Researcher: Our target is a DUF3316 domain-containing protein from an unclassified Vibrio, possibly just one domain of it. What does the site look like?

Modeller: It combines strand, helix and loop, with hydrophobic side chains lying among mostly acidic and polar ones. Every structure and binding outcome here is computed, and none is measured.

Researcher: The target sequence is: MKTLLTIAMTGLVLSTSVFAGTSLLKSETEFRSEGYATQDQAYEAGFDIADELKAASNSQLKFQLPTTLNGQIQKVAIEEVEVSLEEFSAQRGEVQYRAIVDVDYSYTVKESNNS

The starting nanobody, numbered sequentially along its chain, is: QVQLQESGGGLVQAGGSLRLSCAASGTIFILASKGWYRQAPGKEREFVATIGLGGKTNYADSVKGRFTISRDNAKNTVYLQMNSLKPEDTAVYYCAVRPLRRGGPTYWGQGTQVTVSS

That is our baseline. In CDR3, R101 lies against the target's T29, F31 and P66 and hydrogen-bonds to the backbone of Q64. What does R101Y do?

Modeller: Predicted binding is much weaker, and no reliable pose emerges. Tyrosine probably cannot reproduce arginine's flexible reach to that backbone.

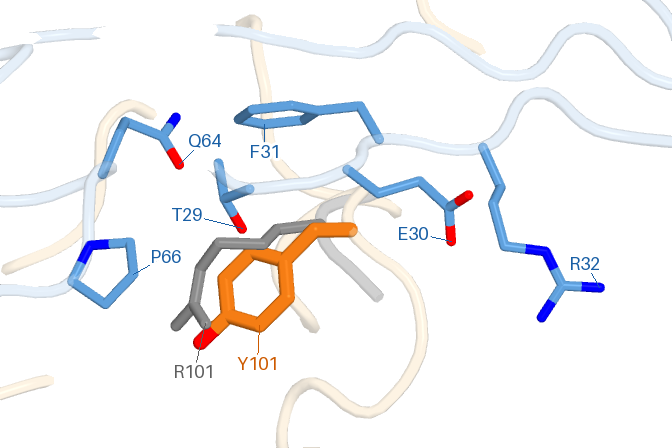
R101Y near target F31, Q64 and P66, with the old side chain gray, the new one orange and target residues blue. In every panel, a dashed line is a polar contact in that particular model; the text goes by what most predictions agree on, which may be fewer bonds.

Researcher: In CDR2, L53 rests on the target's I49. What about L53G?

Modeller: Predicted binding is much stronger, so this becomes the baseline. Glycine makes no lasting contact, but in CDR1, G26 and T27 gain backbone hydrogen bonds to the target's Q60 and Q64, and T27 meets F63. Removing leucine's bulk may let the binder settle more closely.

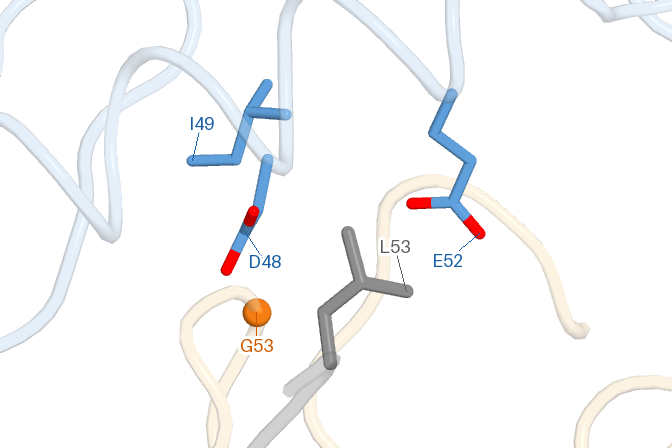
L53G beside target D48, I49 and E52.

Researcher: CDR1's L31 touches the target's F31, E52, L53 and Q64, and its backbone bonds to E52. How does L31H fare?

Modeller: It gives much weaker predicted binding. Histidine meets the target's D48 and adds a hydrogen bond to E52, but leaves F31, L53 and Q64. The polar gain apparently cannot repay the lost hydrophobic packing.

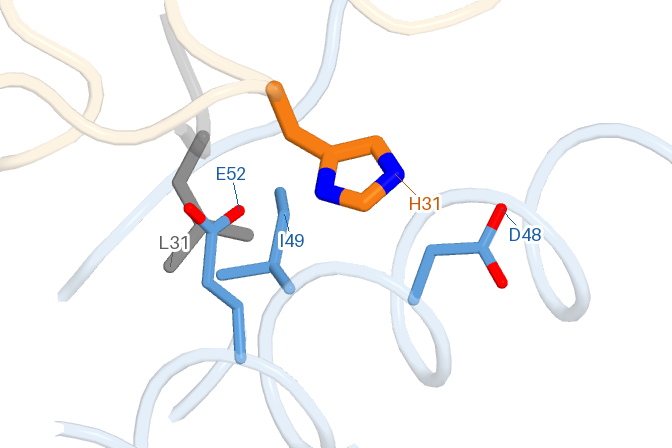
L31H with target D48, I49 and E52.

Researcher: CDR3's Y107 leans on the target's F63. And Y107D?

Modeller: Predicted binding is far weaker, with no dependable pose. Aspartate is a poor partner for a phenyl ring, and the lost tyrosine may also support the binder's own loop.

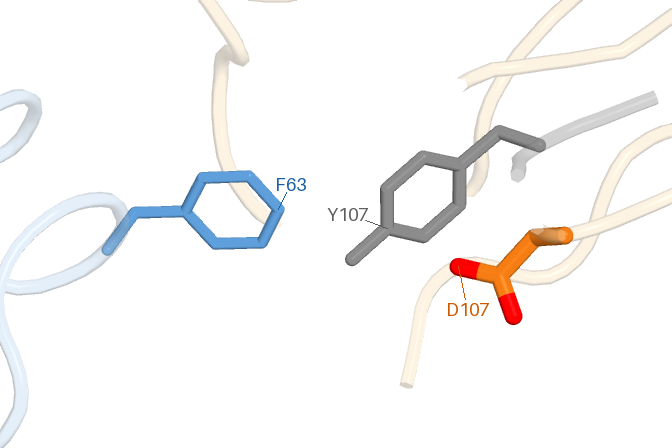
Y107D near target F63.

Researcher: In this baseline, R101 contacts the target's F31, P66 and Q64 backbone. What happens with R101W?

Modeller: Again predicted binding is much weaker, and the binder cannot be placed with confidence. Like tyrosine, tryptophan seems too broad and rigid to replace arginine.

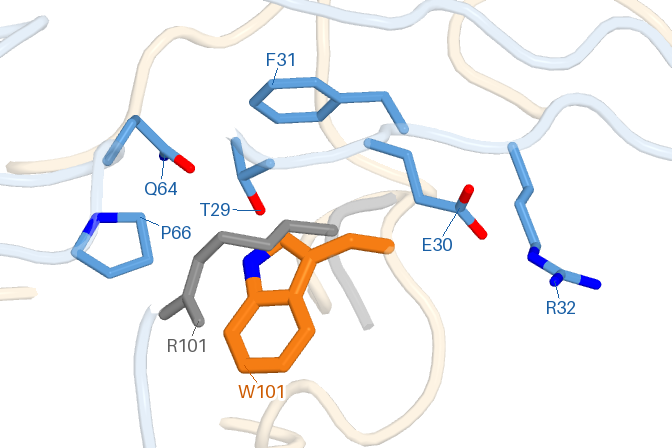
R101W with target F31, Q64 and P66.

Researcher: Next door, L100 packs against the target's F31 and I49 and pairs backbone to backbone with R32. What of L100Q?

Modeller: Much weaker binding is predicted. The pose moves, the pairing disappears, and glutamine only grazes the target's T6 and Q64. Leucine's fit against the hydrophobic patch probably holds the loop beside the strand.

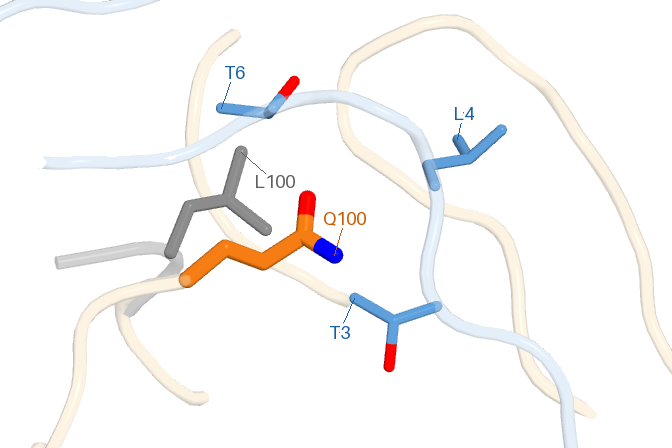
L100Q with target T3, L4 and T6.

Researcher: CDR3's P99 just brushes the target's Q64. How does P99E compare?

Modeller: Its predicted binding is far weaker. Glutamate brushes the same residue, while G26 and T27 lose their backbone bonds to the target. Proline may matter by stiffening CDR3.

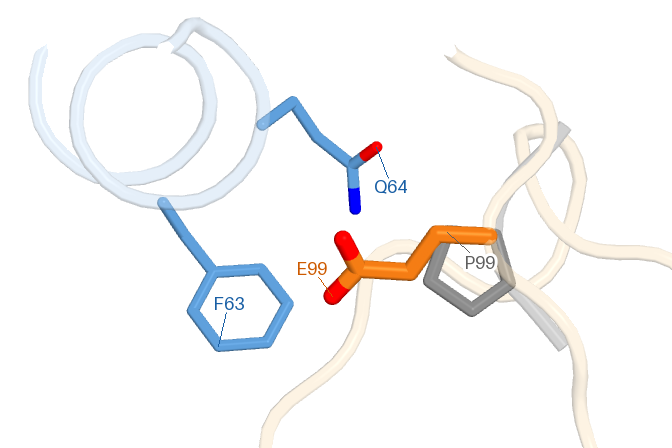
P99E near target F63 and Q64.

Researcher: G55 in CDR2 has no persistent target contact. What does G55E bring?

Modeller: Much weaker predicted binding. Glutamate finds no partner either, and T27 slips off the target's Q60, which explains little. The loop may need glycine's flexibility, or the acidic surface may repel the charge.

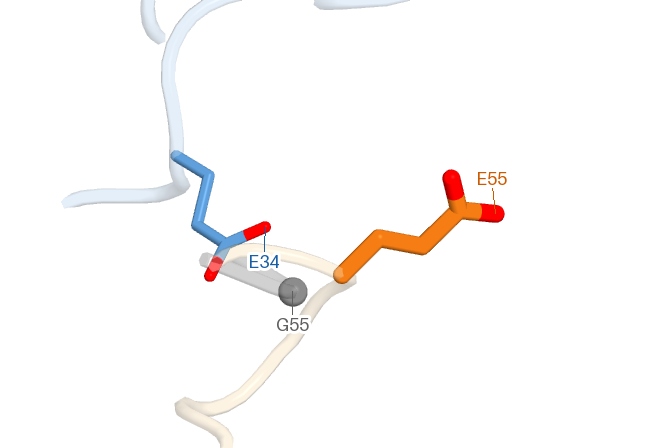
G55E with target E34.

Researcher: What about R101Y on the current baseline, where arginine holds the target's F31, P66 and Q64 backbone?

Modeller: Here too, predicted binding is much weaker. Tyrosine touches all three residues but lacks the hydrogen bond, and the pose shifts, stripping T27 of several contacts. Packing alone seems insufficient at this position.

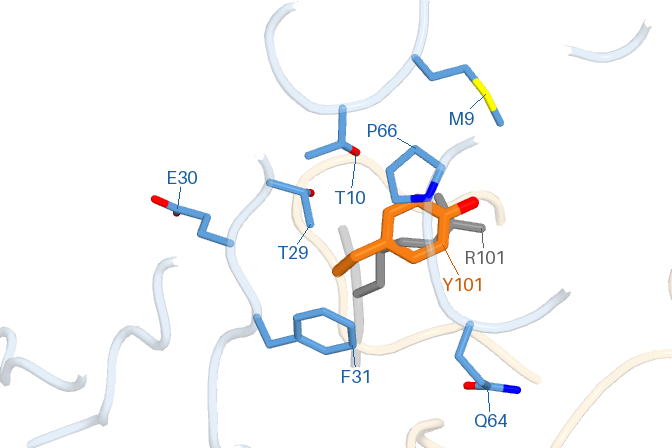
R101Y among target T29, E30, F31, Q64 and P66.

Researcher: Back to L100, with its contacts to the target's F31, I49 and R32. What does L100I do?

Modeller: Predicted binding becomes far weaker. The binder shifts, and isoleucine merely skims the target's F31 and Q64, without the backbone pairing. It is as hydrophobic as leucine but branches nearer the backbone, so shape likely matters too.

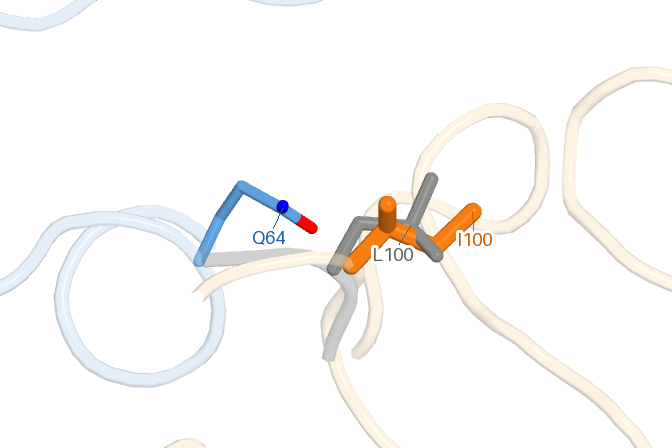
L100I near target Q64.

Researcher: CDR2's G54 sits lightly against the target's Y36, A45 and D48. And G54Y?

Modeller: That design has much weaker predicted binding and no trustworthy pose. There is probably no room for a ring so close to the helix.

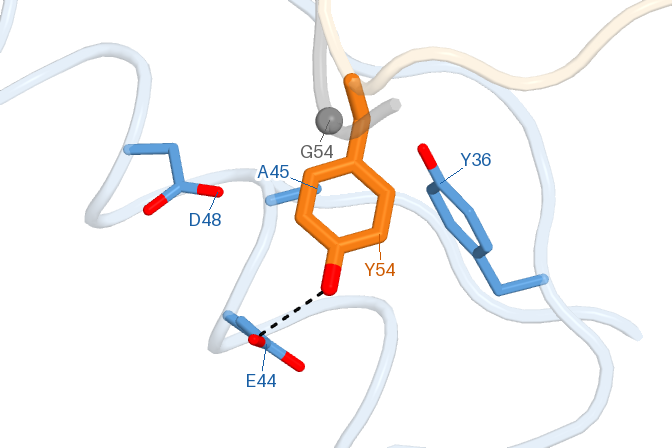
G54Y with target Y36, E44, A45 and D48.

Researcher: The binder's G53 holds no regular contact with the target. What happens with G53P?

Modeller: Predicted binding is stronger, making this the new baseline. Proline nestles against the target's D48, I49 and E52. The binder's K56 gains a salt bridge to E44 and its S33 a hydrogen bond to E34, although Y107 loosens from F63. A compact ring plausibly fills the space and steadies the loop without crowding it.

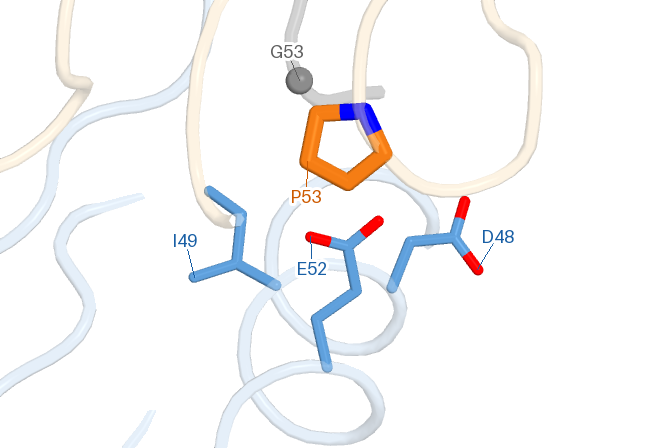
G53P beside target D48, I49 and E52.

Researcher: L31 now touches the target's F31, I49, E52, L53 and Q64. How about L31F?

Modeller: Predicted binding is much weaker. Phenylalanine reaches the target's A56 and L61 but loses I49 and the backbone bond to E52, and P53 also leaves E52. As with histidine, a ring seems to fit this hollow less well than leucine.

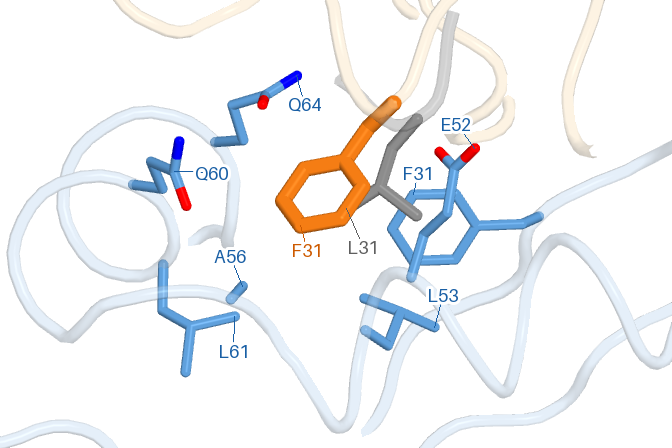
L31F among target F31, E52, L53, A56, L61 and Q64.

Researcher: P53 sits against the target's D48, I49 and E52. What does P53F give?

Modeller: Weaker predicted binding. Phenylalanine keeps the first two contacts but loses E52, and CDR1's I30 lets go of the target's Q60 and Q64. As with the original leucine, bulk here may disturb how CDR1 sits.

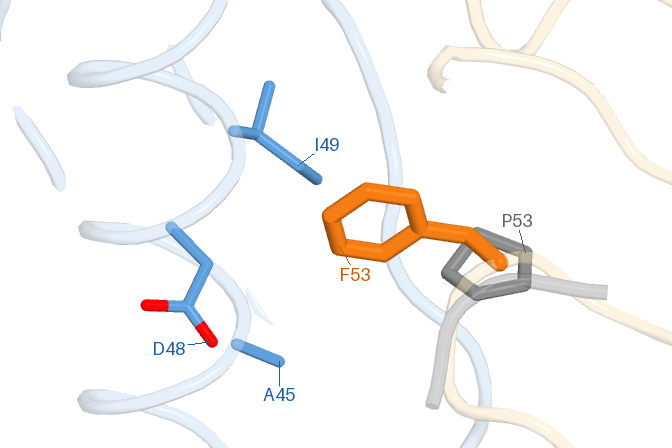
P53F beside target A45, D48 and I49.

Researcher: G26 bonds through its backbone to the target's Q60. What about G26P?

Modeller: Binding is predicted to be far weaker. Proline touches the target's F63, but the Q60 bond goes, as do the backbone bonds from T27 to Q64 and L31 to E52. Proline lacks an amide hydrogen and restricts the backbone, and either could upset CDR1.

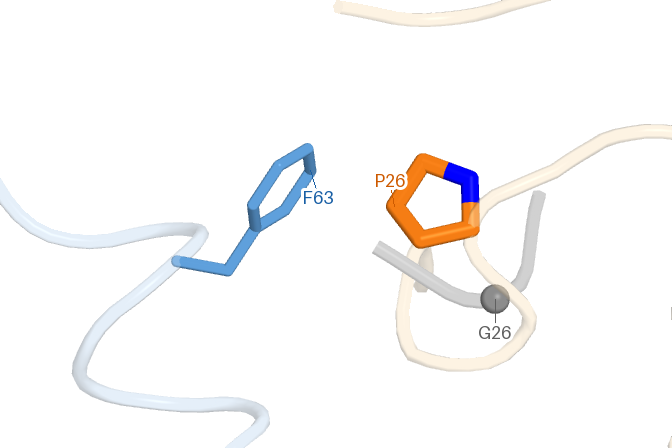
G26P near target F63.

Researcher: Y107 now only grazes the target's F63. How does Y107V do?

Modeller: Predicted binding is much weaker, and valine keeps no stable contact. So faint a lost contact hardly explains that. Together with the aspartate result, it suggests tyrosine helps shape the binder itself.

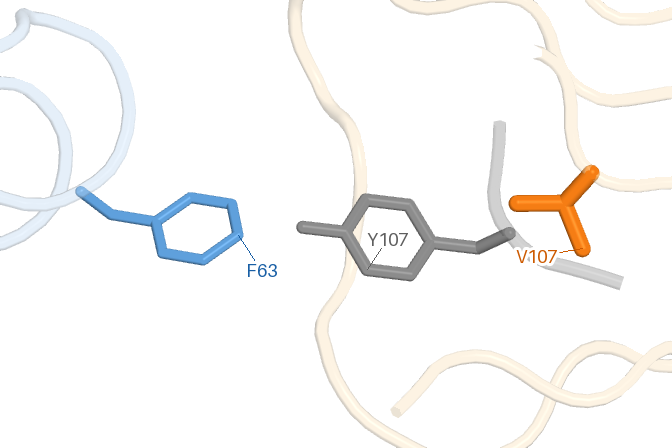
Y107V near target F63.

Researcher: L100 still touches the target's I49 and pairs with the R32 backbone. And L100F?

Modeller: It yields far weaker predicted binding, without a credible pose. Alongside glutamine and isoleucine, this points to a space closely matched to leucine.

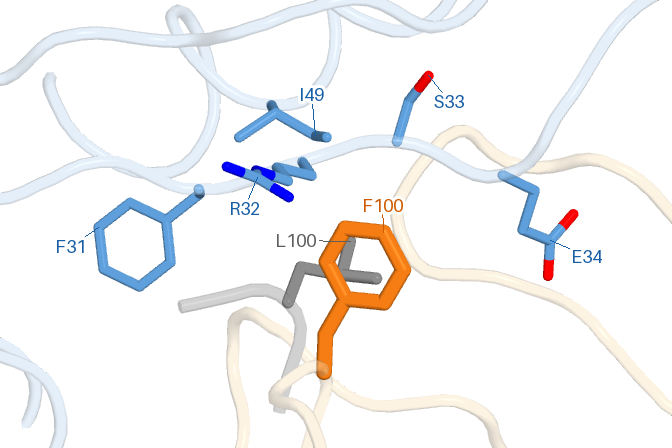
L100F with target F31, R32 and I49.

Researcher: Which design is best overall?

Modeller: The one carrying L53P, reached through glycine. Its predicted binding is much stronger than the start's, and its interface is modelled with confidence.

Its sequence is: QVQLQESGGGLVQAGGSLRLSCAASGTIFILASKGWYRQAPGKEREFVATIGPGGKTNYADSVKGRFTISRDNAKNTVYLQMNSLKPEDTAVYYCAVRPLRRGGPTYWGQGTQVTVSS

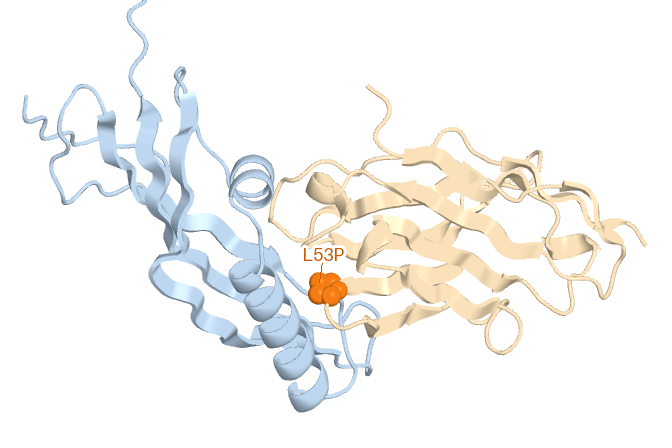
The whole final complex, with the target pale blue, the binder pale orange and the changed side chain at position 53 as orange spheres.

Researcher: So what does this target want from a binder?

Modeller: The predictions favor leucine at binder positions 31 and 100, against the hydrophobic patch around the target's I49, and a compact residue at 53, preferably proline. They favor arginine at 101, reaching the target's Q64 backbone. Backbone bonds carry much of the modelled interface: L100 and R102 pair with the target's R32 and E30, while G26, T27, I30 and L31 bond to its Q60, Q64 and E52. The binder's K56 and R98 supply positive charges for the target's E44, D48 and E34, though neither is varied here.

They also favor keeping the binder's G26, G54, G55, P99 and Y107, even where contact is slight. They argue against aromatic rings at 31, 53, 54, 100 and 101, against acids at 55, 99 and 107, and against assuming that any hydrophobic side chain can stand in for leucine.